This site on 5-carboxymethyl-2-hydroxymuconate isomerase poses a mixed chemical problem. Alanine-rich helices offer little side-chain bulk to grip, while the adjoining loops and helix edges present polar and charged groups that are costly to bury without a partner. The binder is an antibody Fv, numbered sequentially along each chain. All structures and binding effects described here are computed, not measured.

Target: MPHLIIEYSPGLFQPDDLAPTLAEANAALVASGAIQKEADLKSRMIALDTIRVGTEDALRGFVYAQLRVLPGRSEETRAAMTACVADVLRKRCGRPPGMQVQLSVEIVEMERASYVKEVL

Starting design: VH: QVQLVESGPALVKPTQTLTLTCSFSGFSFSTSIVGVSWIRQPPGKALEWLALILSSDTKYYSSSLKTRLTISKDTSKSQVVLTMTNMDPVDTATYYCARKDFNVDRGDRISELWGRGTLVTVSS VL: QPVLTQPPSASGTPGQRVTISCSGSSSNLEFNGVSWYQQVPGTAPKLLIYGNDDRSSGVPDRFSGSKSATSASLAISGLQSEDEADYYCAATVIDGAIQRVFGGGTKLTVL

In silico complex, binder last:
């Protein structure tokens, strides 16, 4: 049931780095123990075409991850989960010369009553 | 085949530093998403988890022991090393290393492989 | 007291079904996967069950797991003499930091 959604601005990841980044993020989250069923963790990276950071014409980029989980985990557990993802992205995210890159990761709790999950 | 073997001293005096090595074959940290953990078991007592290192170099430690523990890897030697400072007789235990496989992109079930363990006695 | 509590012993006769429980707080168990290990005396532990109810490679179907918010269970059907061993539950907990904990273990005797 967890979903990991990683959005990134142009130039921060090469095509060959995408699959290893997802594999490492999933491994860190599973190792944290906050994922009951490892096969339920569904992760993707989304390349962005059009971005804007602030109001200045400066060389800027970002990587943003949203980890969507059902409610009920403690604040401490949610913080540990976002830290796991942030550590992986901090390591894997590129640093194009002259570009300031911002990293953000958050938990978003899903509504249990309207969430459908099944194996087809 | 993947194999893990623990090695280190059989006898350590109180206050000394213990260094344990987990030597393995059949996988590589540079090409696999895996983790190696250390677990100990005092004679006749329960298992106690100590630390985990992932191929990414992410590290986790037992909160009660983290000031005494250091885990590291040497990818070129296919080794993981655990250092535990200020040994005490209550640290007498069999120490195990274990591999956890976190790469499941082939749809295989998760597996763990444990070494045979090495007994460390802490006595003056 | 212990984060995960198991009965110290269990017993059964060949062919029976036995269960071994593992109790914890909802904050420790409700959202965390539970694993079960078998340890034959004098040997290293072997993973049986992960993710509450998934069998590890090579583990026969007669081993099964289940979990509620505060409890997990290992069930062994068709009990055999070679099932005599110590059984441990394990889970990850977060108390300041991510850590792995084991239950105290259950010695299963096959009568």
């Amino acid at each position: 049931m967890p979903h990991l959604i990683i959005e990134y601005s142009p130039g921060l990841f090469q095509p060959d780095d995408l699959a290893p980044t997802l594999a490492e993020a999933n491994a860190a989250l599973v190792a944290s123990g906050a994922i009951q069923k490892e096969a339920d963790l569904k992760s993707r990276m989304i390349a962005l075409d059009t971005i804007r950071v602030g109001t200045e014409d400066a060389l800027r980029g970002f990587v943003y991850a949203q980890l969507r989980v059902l409610p009920g985990r403690s604040e401490e557990t949610r913080a540990a989960m976002t830290a796991c993802v942030a550590d992986v992205l901090r390591k894997r995210c590129g640093r194009p010369p002259g570009m300031q890159v911002q990293l953000s990761v958050e938990i978003v709790e899903m509504e249990r009553a309207s969430y459908v999950k099944e194996v087809l | 085949q993947v194999q893990l073997v623990e090695s280190g001293p059989a006898l350590v005096k109180p206050t000394q530093t213990l260094t344990l090595t987990c030597s393995f074959s059949g996988f590589s940290f540079s090409t696999s998403i895996v983790g190696v953990s250390w677990i100990r078991q005092p004679p006749g007592k329960a298992l106690e988890w100590l630390a985990l290192i992932l191929s990414s170099d992410t590290k986790y430690y037992s909160s009660s022991l983290k000031t005494r523990l250091t885990i590291s890897k040497d990818t070129s030697k296919s080794q993981v090393v655990l250092t535990m400072t200020n040994m005490d007789p209550v640290d007498t235990a069999t120490y195990y290393c274990a591999r956890k496989d976190f790469n499941v992109d082939r749809g295989d079930r998760i597996s763990e492989l444990w070494g045979r363990g090495t007994l460390v006695t802490v006595s003056s | 007291q212990p984060v995960l509590t198991q009965p110290p012993s269990a017993s059964g006769t060949p062919g029976q079904r036995v269960t071994i429980s593992c109790s914890g707080s909802s904050s420790n168990l409700e959202f965390n996967g539970v694993s079960w290990y078998q340890q034959v005396p004098g040997t290293a532990p072997k993973l049986l069950i992960y993710g509450n109810d998934d069998r590890s490679s090579g583990v026969p179907d007669r081993f099964s797991g289940s979990k509620s918010a505060t409890s997990a269970s290992l069930a062994i059907s068709g009990l055999q003499s070679e099932d005599e061993a110590d059984y441990y539950c394990a889970a990850t907990v977060i108390d300041g930091a991510i850590q792995r904990v084991f239950g105290g273990g259950t010695k299963l005797t096959v009568l």

The starting design serves as the initial baseline. The first mutant carries heavy-chain p.Phe102Ile in CDR-H3, where phenylalanine rests against target Ala27 and Val30. Predicted binding is weaker, and no reliable bound arrangement emerges. A branched aliphatic side chain probably covers this stretch of helix less well than a flat ring.

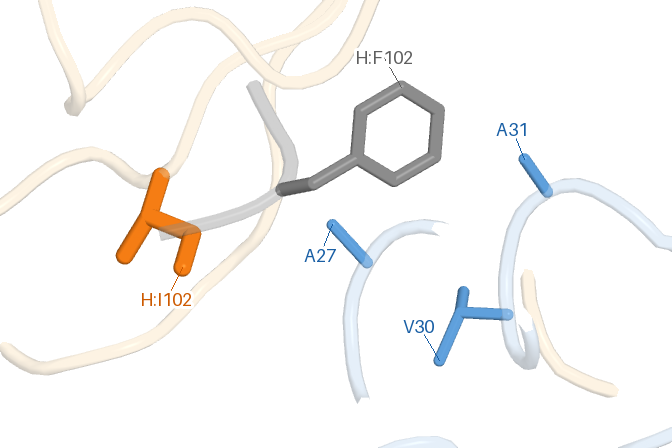
Heavy-chain p.Phe102Ile is overlaid on the baseline pose near target Ala27, Val30 and Ala31, with the old side chain gray, the new one orange and target residues blue. Here and below, any dashes link polar atoms that lie close in one sampled model; the text follows the consensus of the predictions, so the two can differ.

Light-chain p.Gly33Ser adds a side chain to a CDR-L1 glycine that only grazes target Gly33, Ile35 and Gln36. Predicted affinity is higher, and this mutant becomes the baseline. The serine packs against target Gln36, although light-chain Glu30 loses its backbone hydrogen bond to that residue. A small polar group plausibly fills spare room beside the loop.

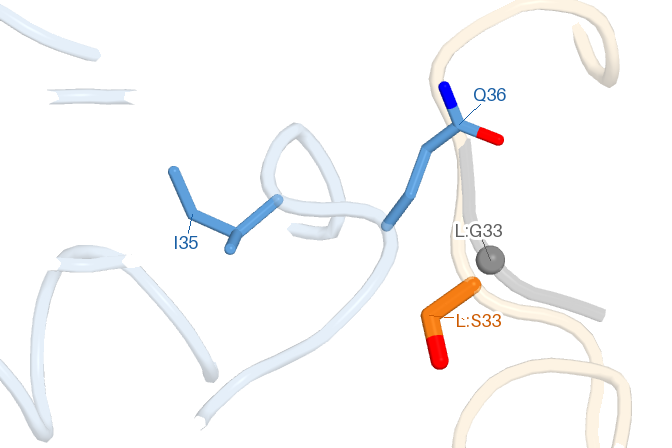
Light-chain p.Gly33Ser is shown with target Ile35 and Gln36.

Light-chain p.Phe31Ile and p.Thr92Pro are tested together. The CDR-L1 phenylalanine lies against target Gly72 and Arg73, and the CDR-L3 threonine against target Ser32 and Gly33. The predicted effect is strongly negative, with no dependable pose. Loss of the ring or a proline-imposed change in loop shape could be responsible.

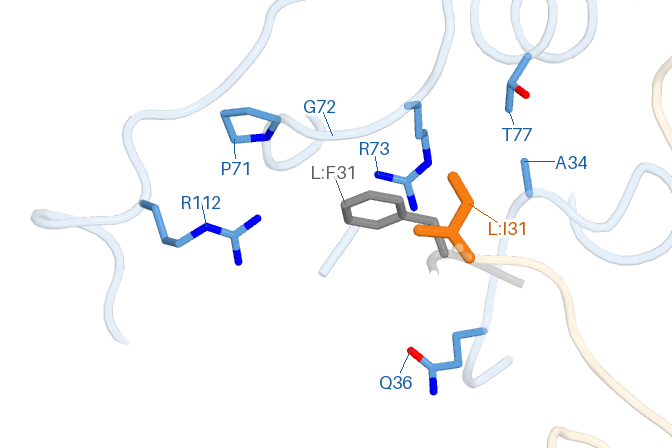
Light-chain p.Phe31Ile is shown amid target residues including Gln36, Pro71, Gly72 and Arg73.

The next mutant combines light-chain p.Asp54Glu and p.Ile94Leu. The CDR-L2 aspartate forms a salt bridge with target Lys37, while the CDR-L3 isoleucine contacts target Glu76, Thr77 and Ala80. Predicted binding is much weaker, and the antibody cannot be placed with confidence. Charge and hydrophobicity are preserved, suggesting that length or branching matters at one or both positions.

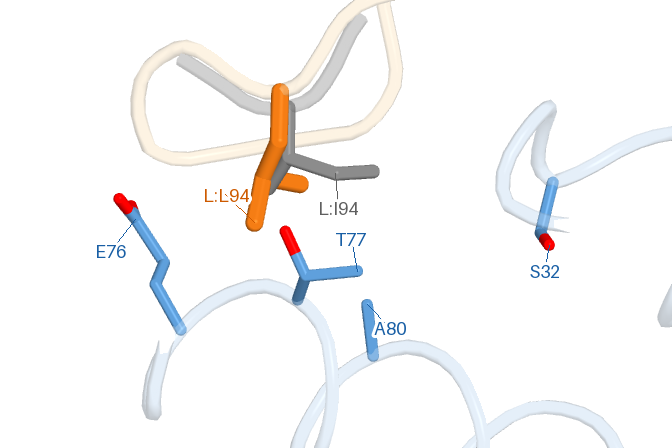
Light-chain p.Ile94Leu is shown with target Ser32, Glu76, Thr77 and Ala80.

Heavy-chain p.Thr58Asp alters a CDR-H2 residue at the fringe of target Lys91, and accompanying light-chain p.Thr92Ile replaces the threonine against target Ser32 and Gly33. Predicted affinity is far lower. No trustworthy pose is available to show whether the aspartate reaches the lysine. Isoleucine may crowd the end of the target helix, but its role is not isolated.

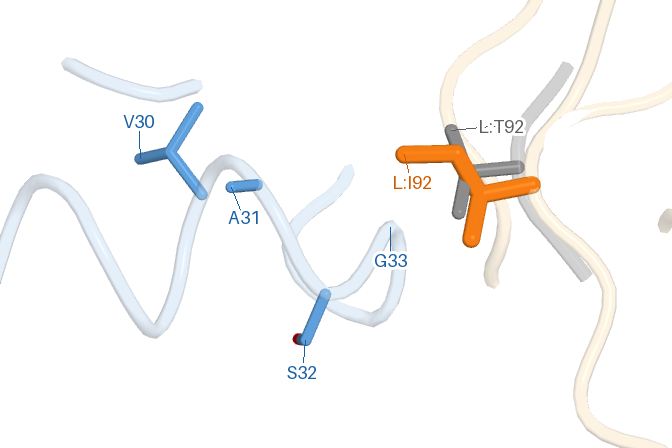
Light-chain p.Thr92Ile is shown with target Val30, Ala31, Ser32 and Gly33.

Heavy-chain p.Ser56Thr is paired with light-chain p.Ile98Leu. The serine has a backbone hydrogen bond with target Lys91, and the isoleucine sits against target Ser32. The pair has a large negative predicted effect and leaves the binding geometry uncertain. Both substitutions alter branching near the backbone, which might disturb a close fit.

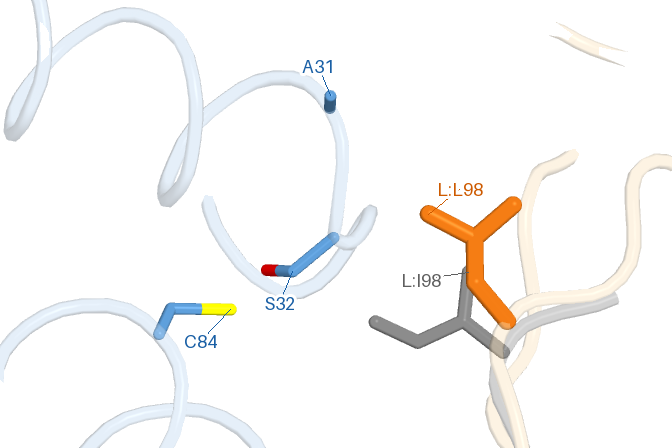
Light-chain p.Ile98Leu is shown with target Ala31, Ser32 and Cys84.

Heavy-chain p.Leu54Met changes the CDR-H2 leucine covering target Ala31, while light-chain p.Ser33Ile enlarges the serine beside target Gln36. Much weaker binding is predicted, without a credible pose. Isoleucine may be too bulky or nonpolar for the space serine occupies, or flexible methionine may fit the helix poorly.

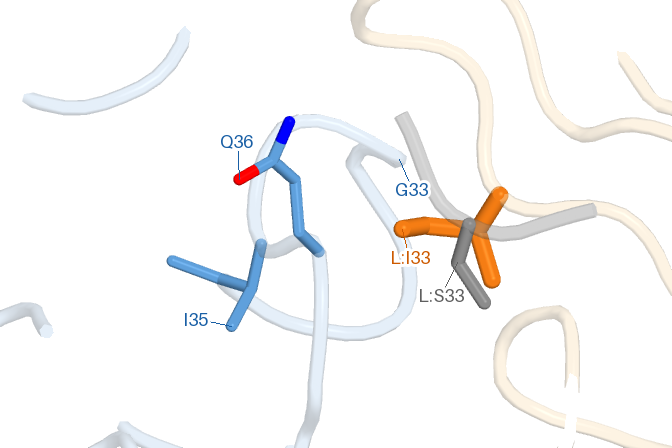
Light-chain p.Ser33Ile is shown with target Gly33, Ile35 and Gln36.

Light-chain p.Phe31Gly, on its own, removes the ring that contacts target Gly72 and Arg73. Predicted affinity falls sharply, and no well-defined complex results. The ring probably supplies important packing, since target glycine leaves the backbone accessible and arginine pairs well with aromatic faces. Added flexibility in CDR-L1 may also contribute.

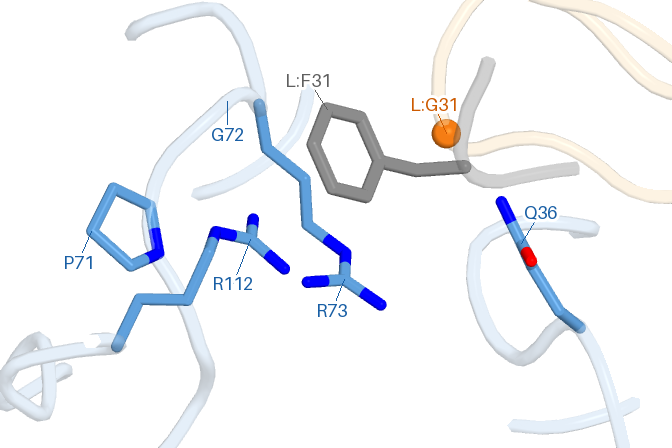
Light-chain p.Phe31Gly is shown with target Gln36, Pro71, Gly72, Arg73 and Arg112.

Light-chain p.Asn52Asp and p.Thr92Asn replace, respectively, an asparagine in marginal contact with target Gln36 and the threonine against target Ser32 and Gly33. The predicted effect is negative. The aspartate nevertheless hydrogen-bonds to target Gln36, and the new asparagine keeps the threonine's packing while bonding to the backbone of target Ala31 and Ser32.

Elsewhere, light-chain Ser33 gains a backbone hydrogen bond to target Gly33, heavy-chain Phe102 reaches target Ala31, and light-chain Ile98 replaces Ile94 against target Ala80. Light-chain Asn32 and Lys67 lose their hydrogen bonds to target Gly33 and Gln36, respectively. The new bonds therefore seem to come at the expense of existing ones.

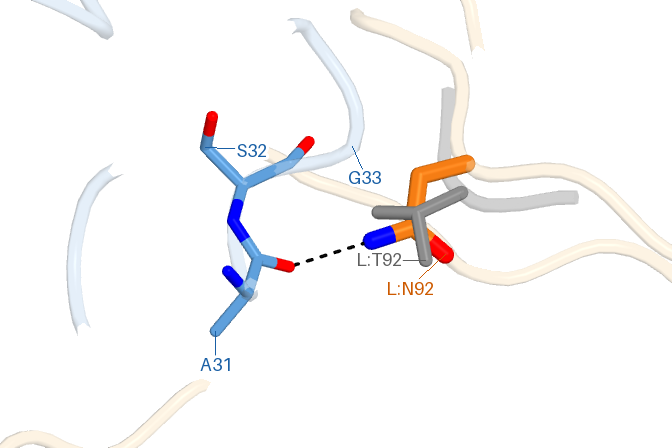
Light-chain p.Thr92Asn is shown with target Ala31, Ser32 and Gly33.

Light-chain p.Phe31Pro puts a small, rigid ring in place of the aromatic one against target Gly72 and Arg73. Predicted binding is far weaker, with no secure placement on the target. Flexible glycine and rigid proline fare similarly, making lost aromatic packing the simplest shared explanation.

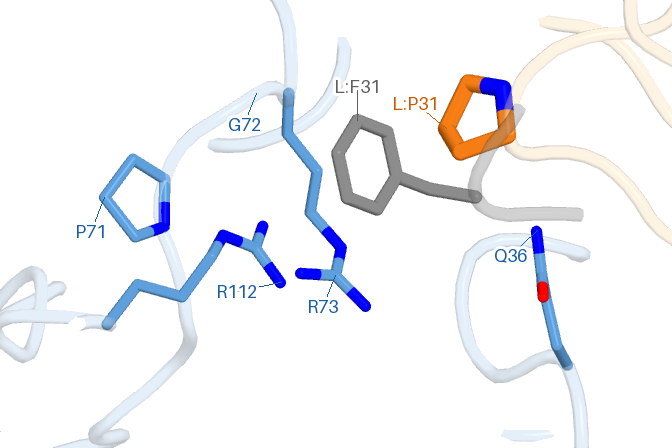
Light-chain p.Phe31Pro is shown with target Gln36, Pro71, Gly72, Arg73 and Arg112.

Heavy-chain p.Leu54Met returns alongside heavy-chain p.Asp57Lys. The leucine contacts target Ala31, and the aspartate only brushes target Lys91. The mutant has much lower predicted affinity and no reliable pose. The new lysine could repel the target lysine. Methionine, now present in two unfavorable pairs, is also suspect but is never tested alone.

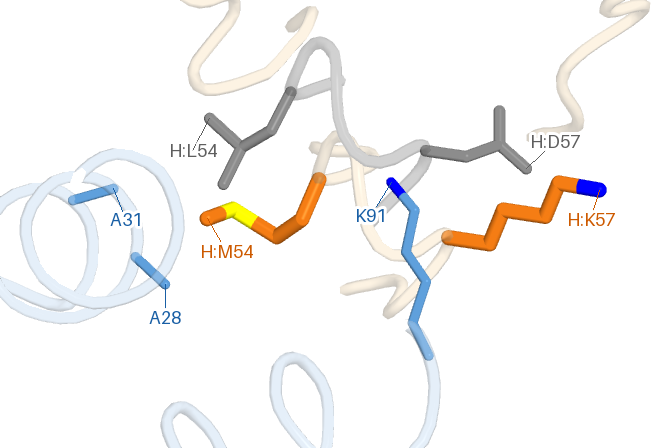
Heavy-chain p.Leu54Met and p.Asp57Lys are shown with target Ala28, Ala31 and Lys91.

Heavy-chain p.Leu52Val shortens a CDR-H2 residue that lightly touches target Ala31. Predicted binding is essentially unchanged, and the baseline stays. Valine makes no persistent target contact, so the leucine's glancing contact probably contributes little.

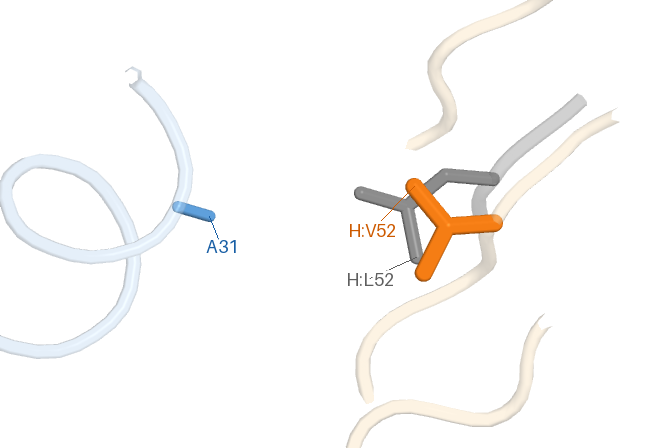
Heavy-chain p.Leu52Val is shown with target Ala31.

Heavy-chain p.Arg109Gln neutralizes a CDR-H3 residue with no lasting target contact, and light-chain p.Asp95Leu replaces a CDR-L3 aspartate at the edge of target Glu76. The predicted effect is positive, and both substitutions enter the baseline. The glutamine makes no sustained contact, and the leucine only skims the glutamate. Relief of repulsion between neighboring acids is plausible, although the substitutions cannot be credited separately.

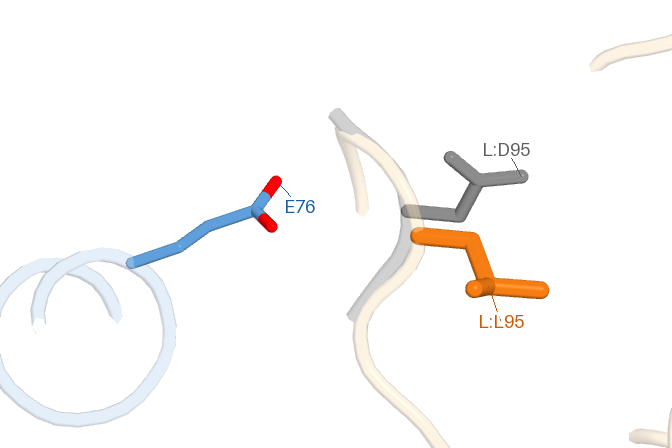
Light-chain p.Asp95Leu is shown with target Glu76.

Light-chain p.Phe31Asp is combined with light-chain p.Thr92Ile, replacing the ring against target Gly72 and Arg73 and the threonine now resting on target Gly33. Predicted affinity drops steeply, and the pose is unresolved. Aspartate could in principle pair with the arginine, but the result is consistent with a need for aromatic packing. The isoleucine may share the blame.

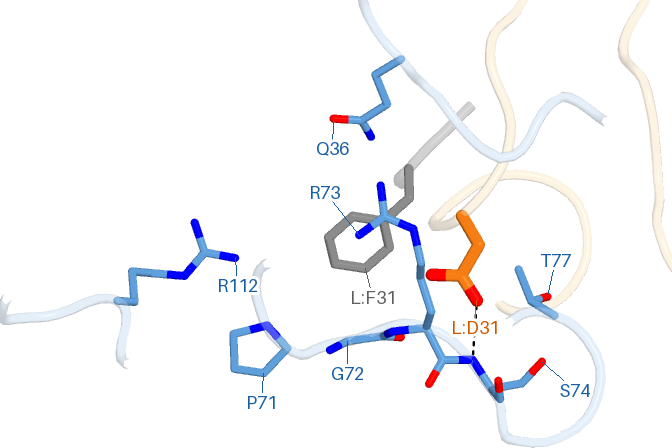
Light-chain p.Phe31Asp is shown amid target residues including Pro71, Gly72, Arg73 and Arg112.

Heavy-chain p.Phe102Tyr adds a hydroxyl to the ring on target Ala27 and Val30, while heavy-chain p.Asp105Ser changes a CDR-H3 residue without stable target contact. Predicted binding is stronger, and this mutant becomes the baseline. Tyrosine retains the ring's contacts and extends to target Ala31, whereas the serine remains unengaged. Broader coverage of the helix fits the earlier isoleucine result, but removing the charge may also help.

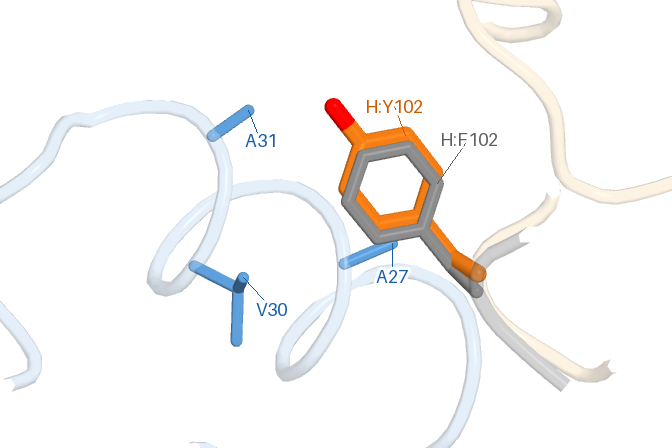
Heavy-chain p.Phe102Tyr is shown with target Ala27, Val30 and Ala31.

The best design overall thus carries light-chain p.Gly33Ser and p.Asp95Leu with heavy-chain p.Phe102Tyr, p.Asp105Ser and p.Arg109Gln. Its predicted binding is much stronger than that of the starting design, and its modelled interface is moderately confident.

Final design: VH: QVQLVESGPALVKPTQTLTLTCSFSGFSFSTSIVGVSWIRQPPGKALEWLALILSSDTKYYSSSLKTRLTISKDTSKSQVVLTMTNMDPVDTATYYCARKDYNVSRGDQISELWGRGTLVTVSS VL: QPVLTQPPSASGTPGQRVTISCSGSSSNLEFNSVSWYQQVPGTAPKLLIYGNDDRSSGVPDRFSGSKSATSASLAISGLQSEDEADYYCAATVILGAIQRVFGGGTKLTVL

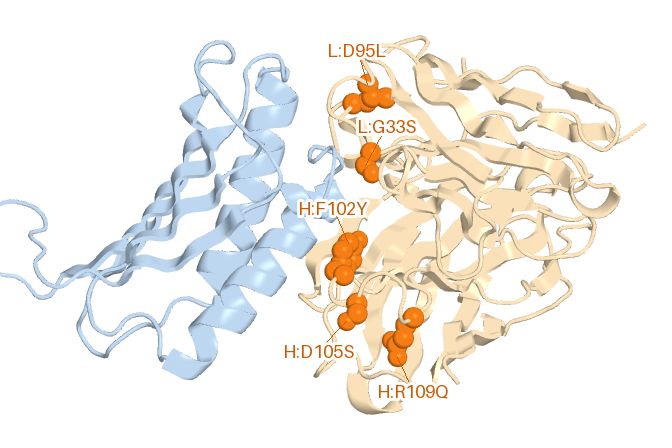
The final complex shows the target in pale blue and the binder in pale orange, with side chains that differ from the start as orange spheres.

For this target, the predictions favor two aromatic anchors: phenylalanine at light-chain 31 against target Gly72 and Arg73, and tyrosine or phenylalanine at heavy-chain 102 over target Ala27 and Val30. They favor a small polar serine at light-chain 33 beside target Gln36 and, more tentatively, an uncharged light-chain 95 near target Glu76. Light-chain Asp53 and Asp54 supply the acidic partners for target Lys37.

On evidence from paired substitutions only, the predictions also favor keeping light-chain Thr92, Ile94 and Ile98 and heavy-chain Leu54 and Ser56 against the target helices. They argue against removing either aromatic ring, assuming that similar side chains are interchangeable, or adding hydrogen bonds that displace existing ones.